Side-chain swaps in a minibinder against a nuclear transport factor 2 family protein

The target is a nuclear transport factor 2 family protein from Chitinophagaceae.

Target sequence: MHPKFLRLLLTALLFCSLQNFTMAQTNPEEAAVKACLENYMSGIGDRVEKAFHPSAFMKYVDISTGEFKDVPIADYIARVKAGSGPGKRTIGIQSLNIEGTAANAKIKIETETATLYDYMNMLKINGEWKIVSKIFSRVNK

Starting binder sequence: GLSEEEKEKLKRRRIRREQLQKLMKEAREAAAAGDKAGARKAIDRIIDFIDFVENSDNSDYSDLLQ

All structures and binding changes here are a computational model's predictions, not laboratory observations.

Q: The first reference, meaning the best design so far, is the starting binder. Its F52 rests against target R79 and G83, while its D63 hydrogen-bonds to target T111 and T113 and forms a salt bridge with R138. Assume F52->G + D63->Q is introduced. Is binding predicted to drop?

A: Yes, it is predicted to drop sharply, and the mutant has no reliable bound pose. Losing the aromatic ring, the negative charge or both could be responsible.

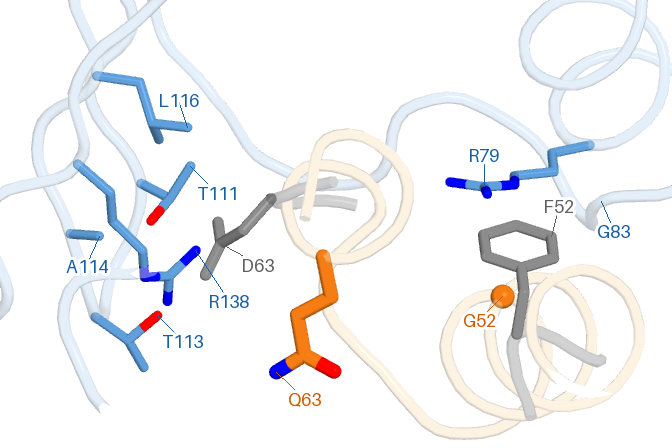
D63->Q and F52->G near target R79, G83, T111, T113 and R138, with old side chains gray, new ones orange and target residues blue. Throughout, dashed lines are the polar contacts of just the one model drawn; the text follows the consensus of the predictions, so the two can differ.

Q: Binder R16, in helix 1, touches target A82 and hydrogen-bonds to its backbone; F52, in helix 2, meets target R79 and G83. Is R16->W + F52->E expected to enhance or reduce affinity?

A: It is expected to reduce it greatly. The mutant cannot be placed with confidence. Both mutants lacking F52 fare badly, which suggests that its ring matters, though neither changes it alone.

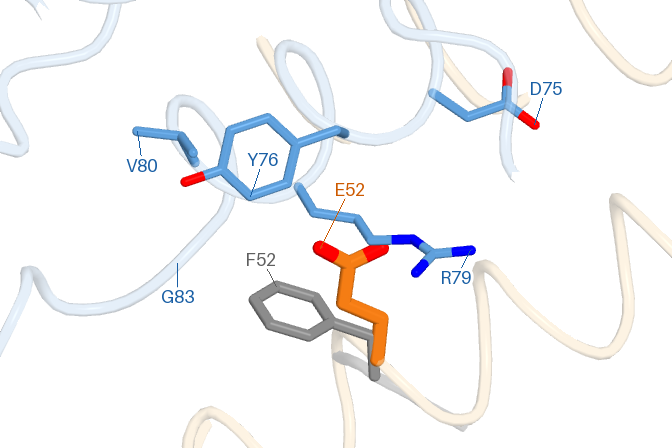
F52->E overlaid on the reference pose, near target R79, V80 and G83.

Q: Binder D57 grazes target S84. The terminal Q66 contacts target I109 and L116 and hydrogen-bonds to R89 and, through its own backbone, K134. Does D57->Q + Q66->V compromise predicted binding?

A: No, it roughly matches the reference, which stays. Q57 has no steady partner, V66 touches only target L116, and binder S56 loses its bond to target S84. The contacts do not explain why these losses cost so little.

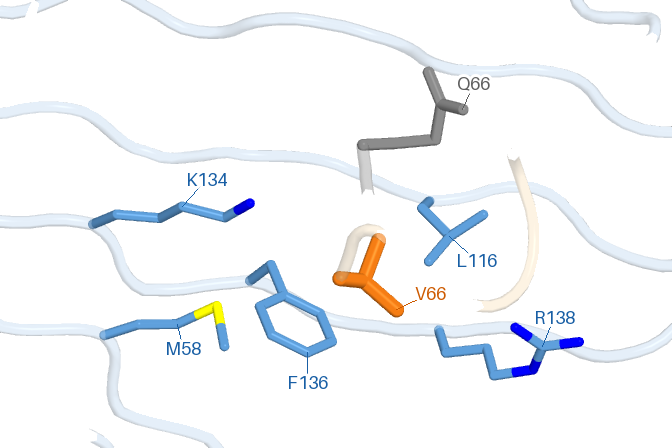
Q66->V near target L116, K134 and F136, with the reference overlaid on the mutant's pose.

Q: Binder D48 brushes target K69 and R79, F49 lies against target A78, R79 and A82, and binder L64 has no steady contact. With D48->P + F49->H + L64->F, is binding predicted to drop?

A: Yes, a large drop is predicted, with no dependable pose. Proline may distort helix 2, and histidine may be too polar to replace phenylalanine, but the effects cannot be separated.

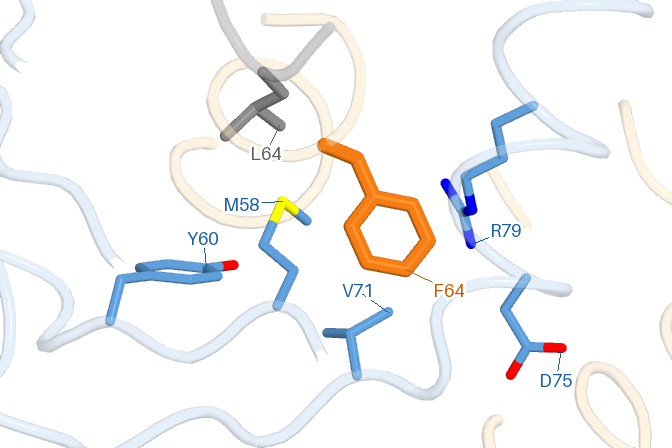
L64->F with target M58, Y60, V71, D75 and R79.

Q: In binder helix 1, R12 runs along target A82, G83 and S84, and I15 touches target K81 and A82. Is R12->N + I15->Y expected to enhance or reduce affinity?

A: A large reduction is expected, and the bound position is uncertain. Asparagine may be too short to cover this stretch, or tyrosine too bulky for the end of the target helix.

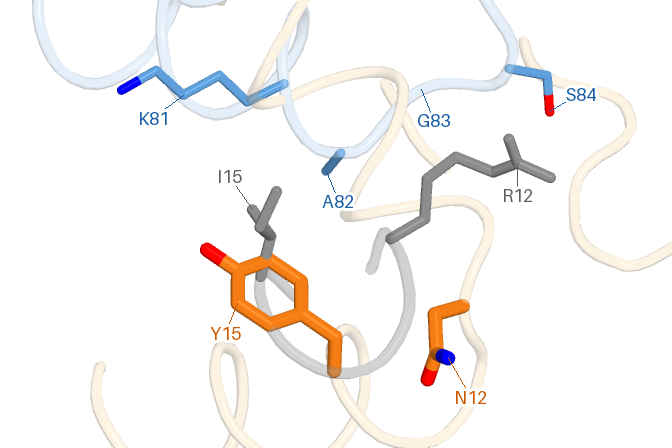
R12->N and I15->Y overlaid on the reference pose, beside target K81 through S84.

Q: Binder R45, in helix 2, forms a salt bridge with target D75, and binder D57 skims target S84. Does R45->K + D57->Q compromise modelled binding?

A: Yes, severely, and no trustworthy pose emerges. Since D57->Q is tolerated in an earlier mutant, R45->K is the likelier cause. Lysine keeps the charge, so arginine's reach or its broad hydrogen-bonding tip may be what counts.

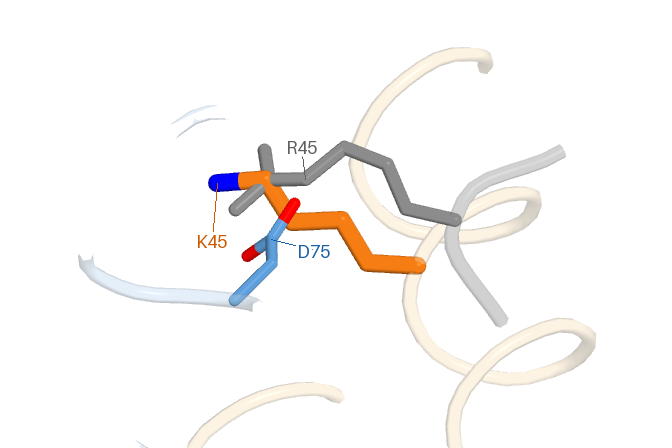
R45->K beside target D75.

Q: Binder A42, in helix 2, has no steady target contact, while Q66 meets target R89, I109, L116 and K134. Assume A42->V + Q66->N is introduced. Is binding predicted to drop?

A: No, it is predicted to rise, and this mutant becomes the reference. N66 sits against target L116 and F136, keeps the K134 bond and hydrogen-bonds to D118. Binder S62 gains contacts with target K88 and R89. The shorter amide plausibly suits D118, although V42, still without a steady contact, could help indirectly.

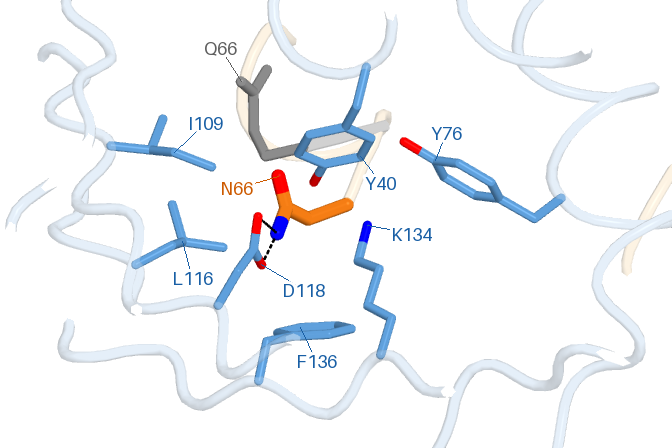
Q66->N among target L116, D118, K134 and F136.

Q: Binder F49 covers target A78, R79 and A82. Binder S56 and S62 hydrogen-bond to the target backbone at S84 and K88 respectively, with S62 also touching target G87 and R89. Is F49->V + S56->H + S62->Y expected to enhance or reduce affinity?

A: It is expected to reduce it heavily, leaving no credible pose. Valine offers less packing surface, and rings in place of small serines may crowd the target loop.

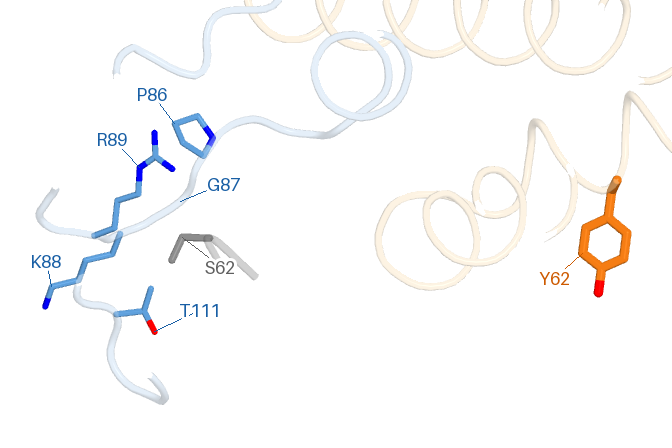
S62->Y overlaid on the reference pose, near target P86 through R89.

Q: Binder F49 meets target A78, R79 and A82, and N66 engages target L116, F136, D118 and K134. Does F49->Y + N66->V compromise predicted binding?

A: Yes, it does. Y49 keeps the same neighbors, but V66 cannot make the side-chain bond to target D118. Binder F52 also loses target G83, and S62 loses target K88 and R89. The missing D118 bond is a plausible cause, though the added hydroxyl may contribute.

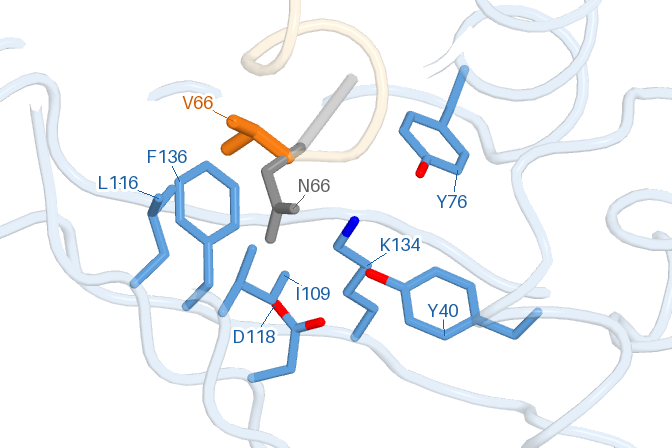
N66->V among target L116, D118, K134 and F136.

Q: In the binder's tail, Y61 lightly touches target G83, S84 and G85, while S62 contacts target G87 and R89 and bonds to the K88 backbone. With Y61->T + S62->G, is binding predicted to drop?

A: No, it is predicted to rise, and both swaps join the reference. T61 and G62 only skim the target around P86 and G87, so the contacts offer no clear explanation. A smaller, more flexible segment may let the tail settle more easily.

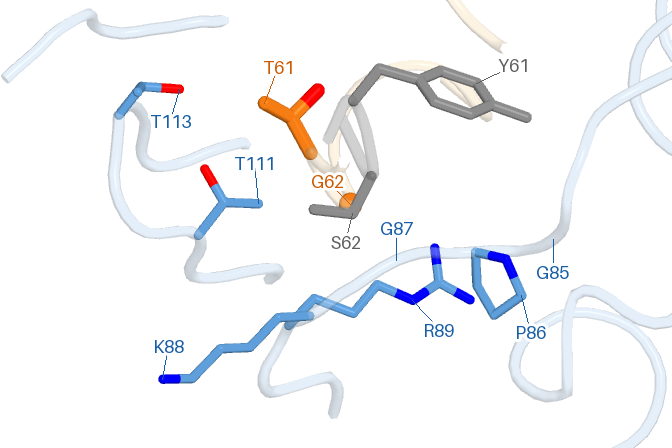
Y61->T and S62->G near target G85 through R89, T111 and T113.

Q: Binder D48 now forms a salt bridge with target K69. Binder L65 touches target G43, V80 and P86, and its backbone bonds to Y76. Is D48->Y + L65->V expected to enhance or reduce affinity?

A: It is expected to do neither, so the reference stays. Y48 leans on target R79, V65 keeps all of leucine's partners except G43, and binder F49 loses target A78. The new packing may offset the losses, or the salt bridge may be worth little.

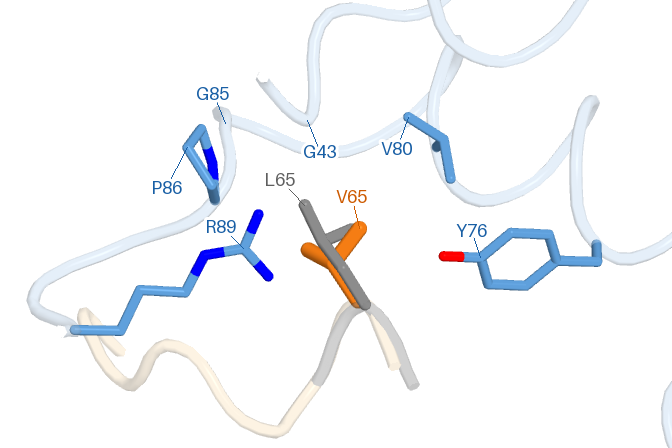
L65->V among target G43, Y76, V80 and P86.

Q: Binder R12 lies along target A82, G83 and S84, and R45 pairs with target D75. Does R12->N + R45->P compromise computed binding?

A: Yes, by a wide margin, and the pose is unresolved. Proline removes the charge facing D75 and may disrupt helix 2. R12->N also appears in an earlier poor mutant, so either swap could be harmful.

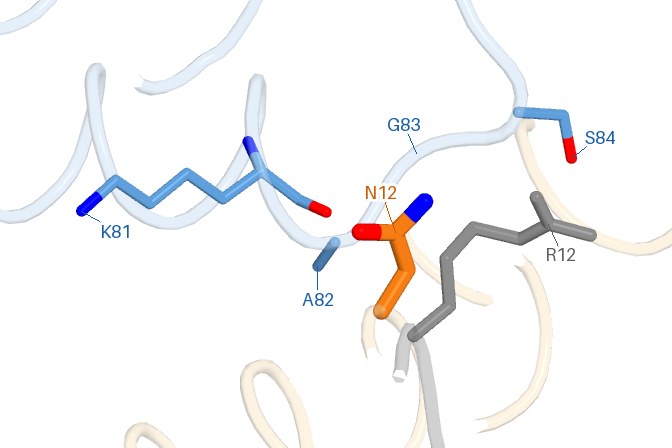
R12->N overlaid on the reference pose, beside target A82, G83 and S84.

Q: Binder R16 touches target A82 and bonds to its backbone; N66 contacts target L116 and F136 and bonds to D118. Assume R16->Q + N66->Q is introduced. Is binding predicted to drop?

A: Yes, it is predicted to drop. Q16 preserves the A82 contacts, and Q66 keeps the packing but bonds to target K134 through its backbone and misses D118. Among other shifts, binder S56 loses its bond to target S84. This again suggests that asparagine has the length to suit D118, without clearing R16->Q.

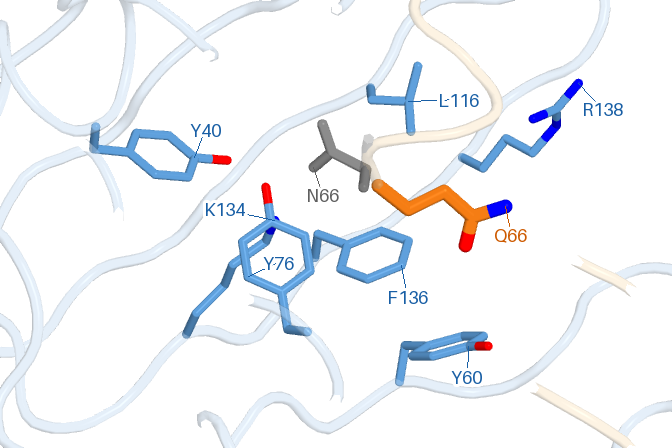
N66->Q near target L116, K134 and F136.

Q: In binder helix 1, I15 touches target K81 and A82, and Q19 touches target A78. Binder V53, in helix 2, has no steady contact. Is I15->V + Q19->Y + V53->I expected to enhance or reduce affinity?

A: It is expected to enhance it, and all three swaps enter the reference. Y19 lies against target D75 and A78 and hydrogen-bonds to the D75 side chain and the backbone of A74 and D75. V15 keeps the same partners, and I53 gains none. Tyrosine's ring and hydroxyl are the likeliest source of the gain, though no mutant isolates them.

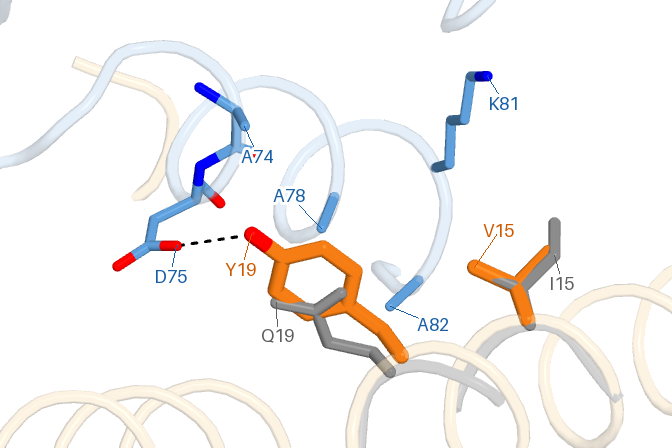
Q19->Y and I15->V along target A74, D75, A78, K81 and A82.

Q: Binder R45 now touches target P72 as well as pairing with D75. Binder L65 meets target V80, G85 and P86, and its backbone bonds to Y76. Does R45->N + L65->V compromise predicted binding?

A: Yes, greatly. N45 trades the salt bridge for a hydrogen bond to target R79, and V65 retains only target V80. New salt bridges from binder K11 and K22 to target D46 and D75 do not rescue it. Because L65->V is tolerated earlier, losing R45 is the stronger suspect.

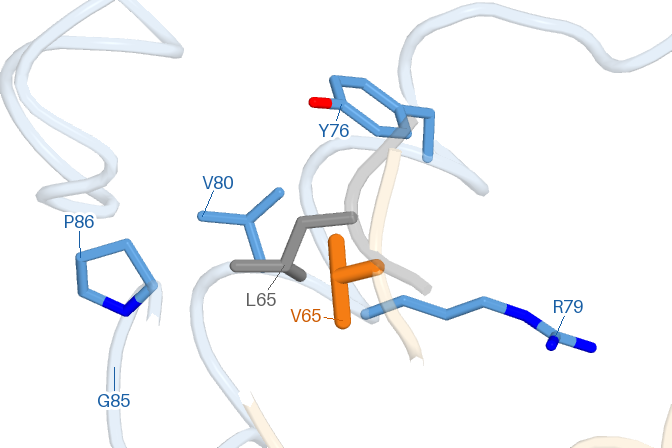
L65->V near target Y76, V80, G85 and P86.

Q: Binder R16 bonds to the backbone of target A82, binder L23 just reaches target D75, and F49 covers target A78, R79 and A82. With R16->H + L23->F + F49->W, is binding predicted to drop?

A: Yes, a steep drop is predicted. H16 touches A82 without the hydrogen bond, and W49 keeps phenylalanine's neighbors. F23 settles against D75 while binder Y19 loses its hold there, so the added bulk may displace the tyrosine.

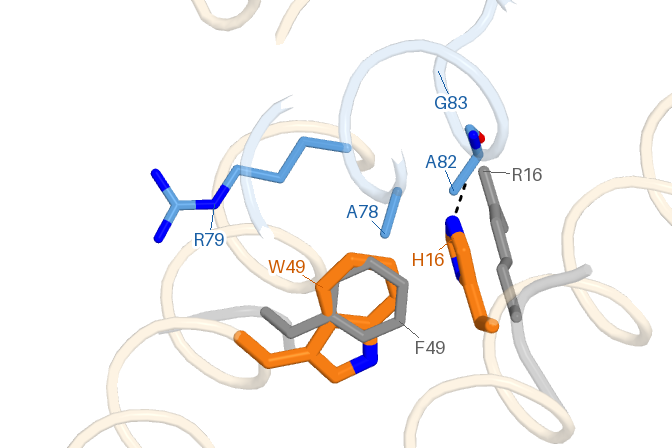
F49->W and R16->H beside target A78, R79, A82 and G83.

The best design overall carries I15->V + Q19->Y + A42->V + V53->I + Y61->T + S62->G + Q66->N. It is predicted to bind far better than the start, with a confidently modelled interface.

Final binder sequence: GLSEEEKEKLKRRRVRREYLQKLMKEAREAAAAGDKAGARKVIDRIIDFIDFIENSDNSDTGDLLN

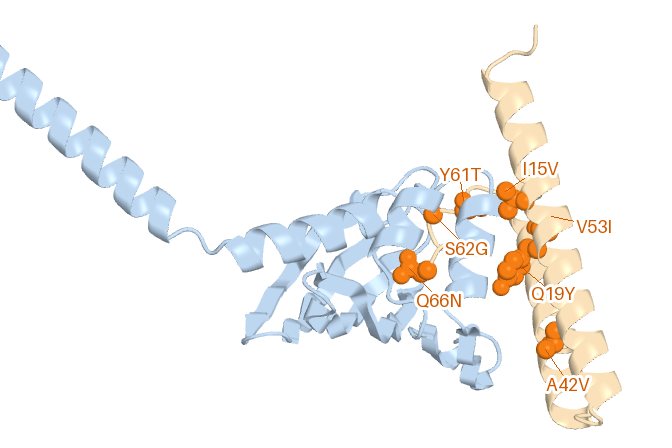
The final complex, with the target pale blue, the binder pale orange and side chains that differ from the start as orange spheres.

The predictions favor a binder that covers the target helix from A74 to A82. Near target D75, they favor arginine at binder position 45 for a salt bridge and tyrosine at 19 for packing and hydrogen bonds. Further along, binder F49 and F52 supply aromatic surface, V15 a compact nonpolar contact and R12 a long side chain, while R16 and S56 bond to the target backbone.

In the binder's tail, they favor small residues at 61 and 62, where G62 ends up bonding backbone to backbone with target P86. Aspartate at 63 pairs with target R138, an aliphatic residue at 65 meets target V80, and asparagine at 66 reaches target D118 beside L116 and F136.

Every mutant combines swaps, so these preferences are inferences. With that caution, the predictions argue against replacing binder R45, even with lysine, shortening R12, giving up either phenylalanine or N66, putting proline in helix 2, or adding bulk around Y19.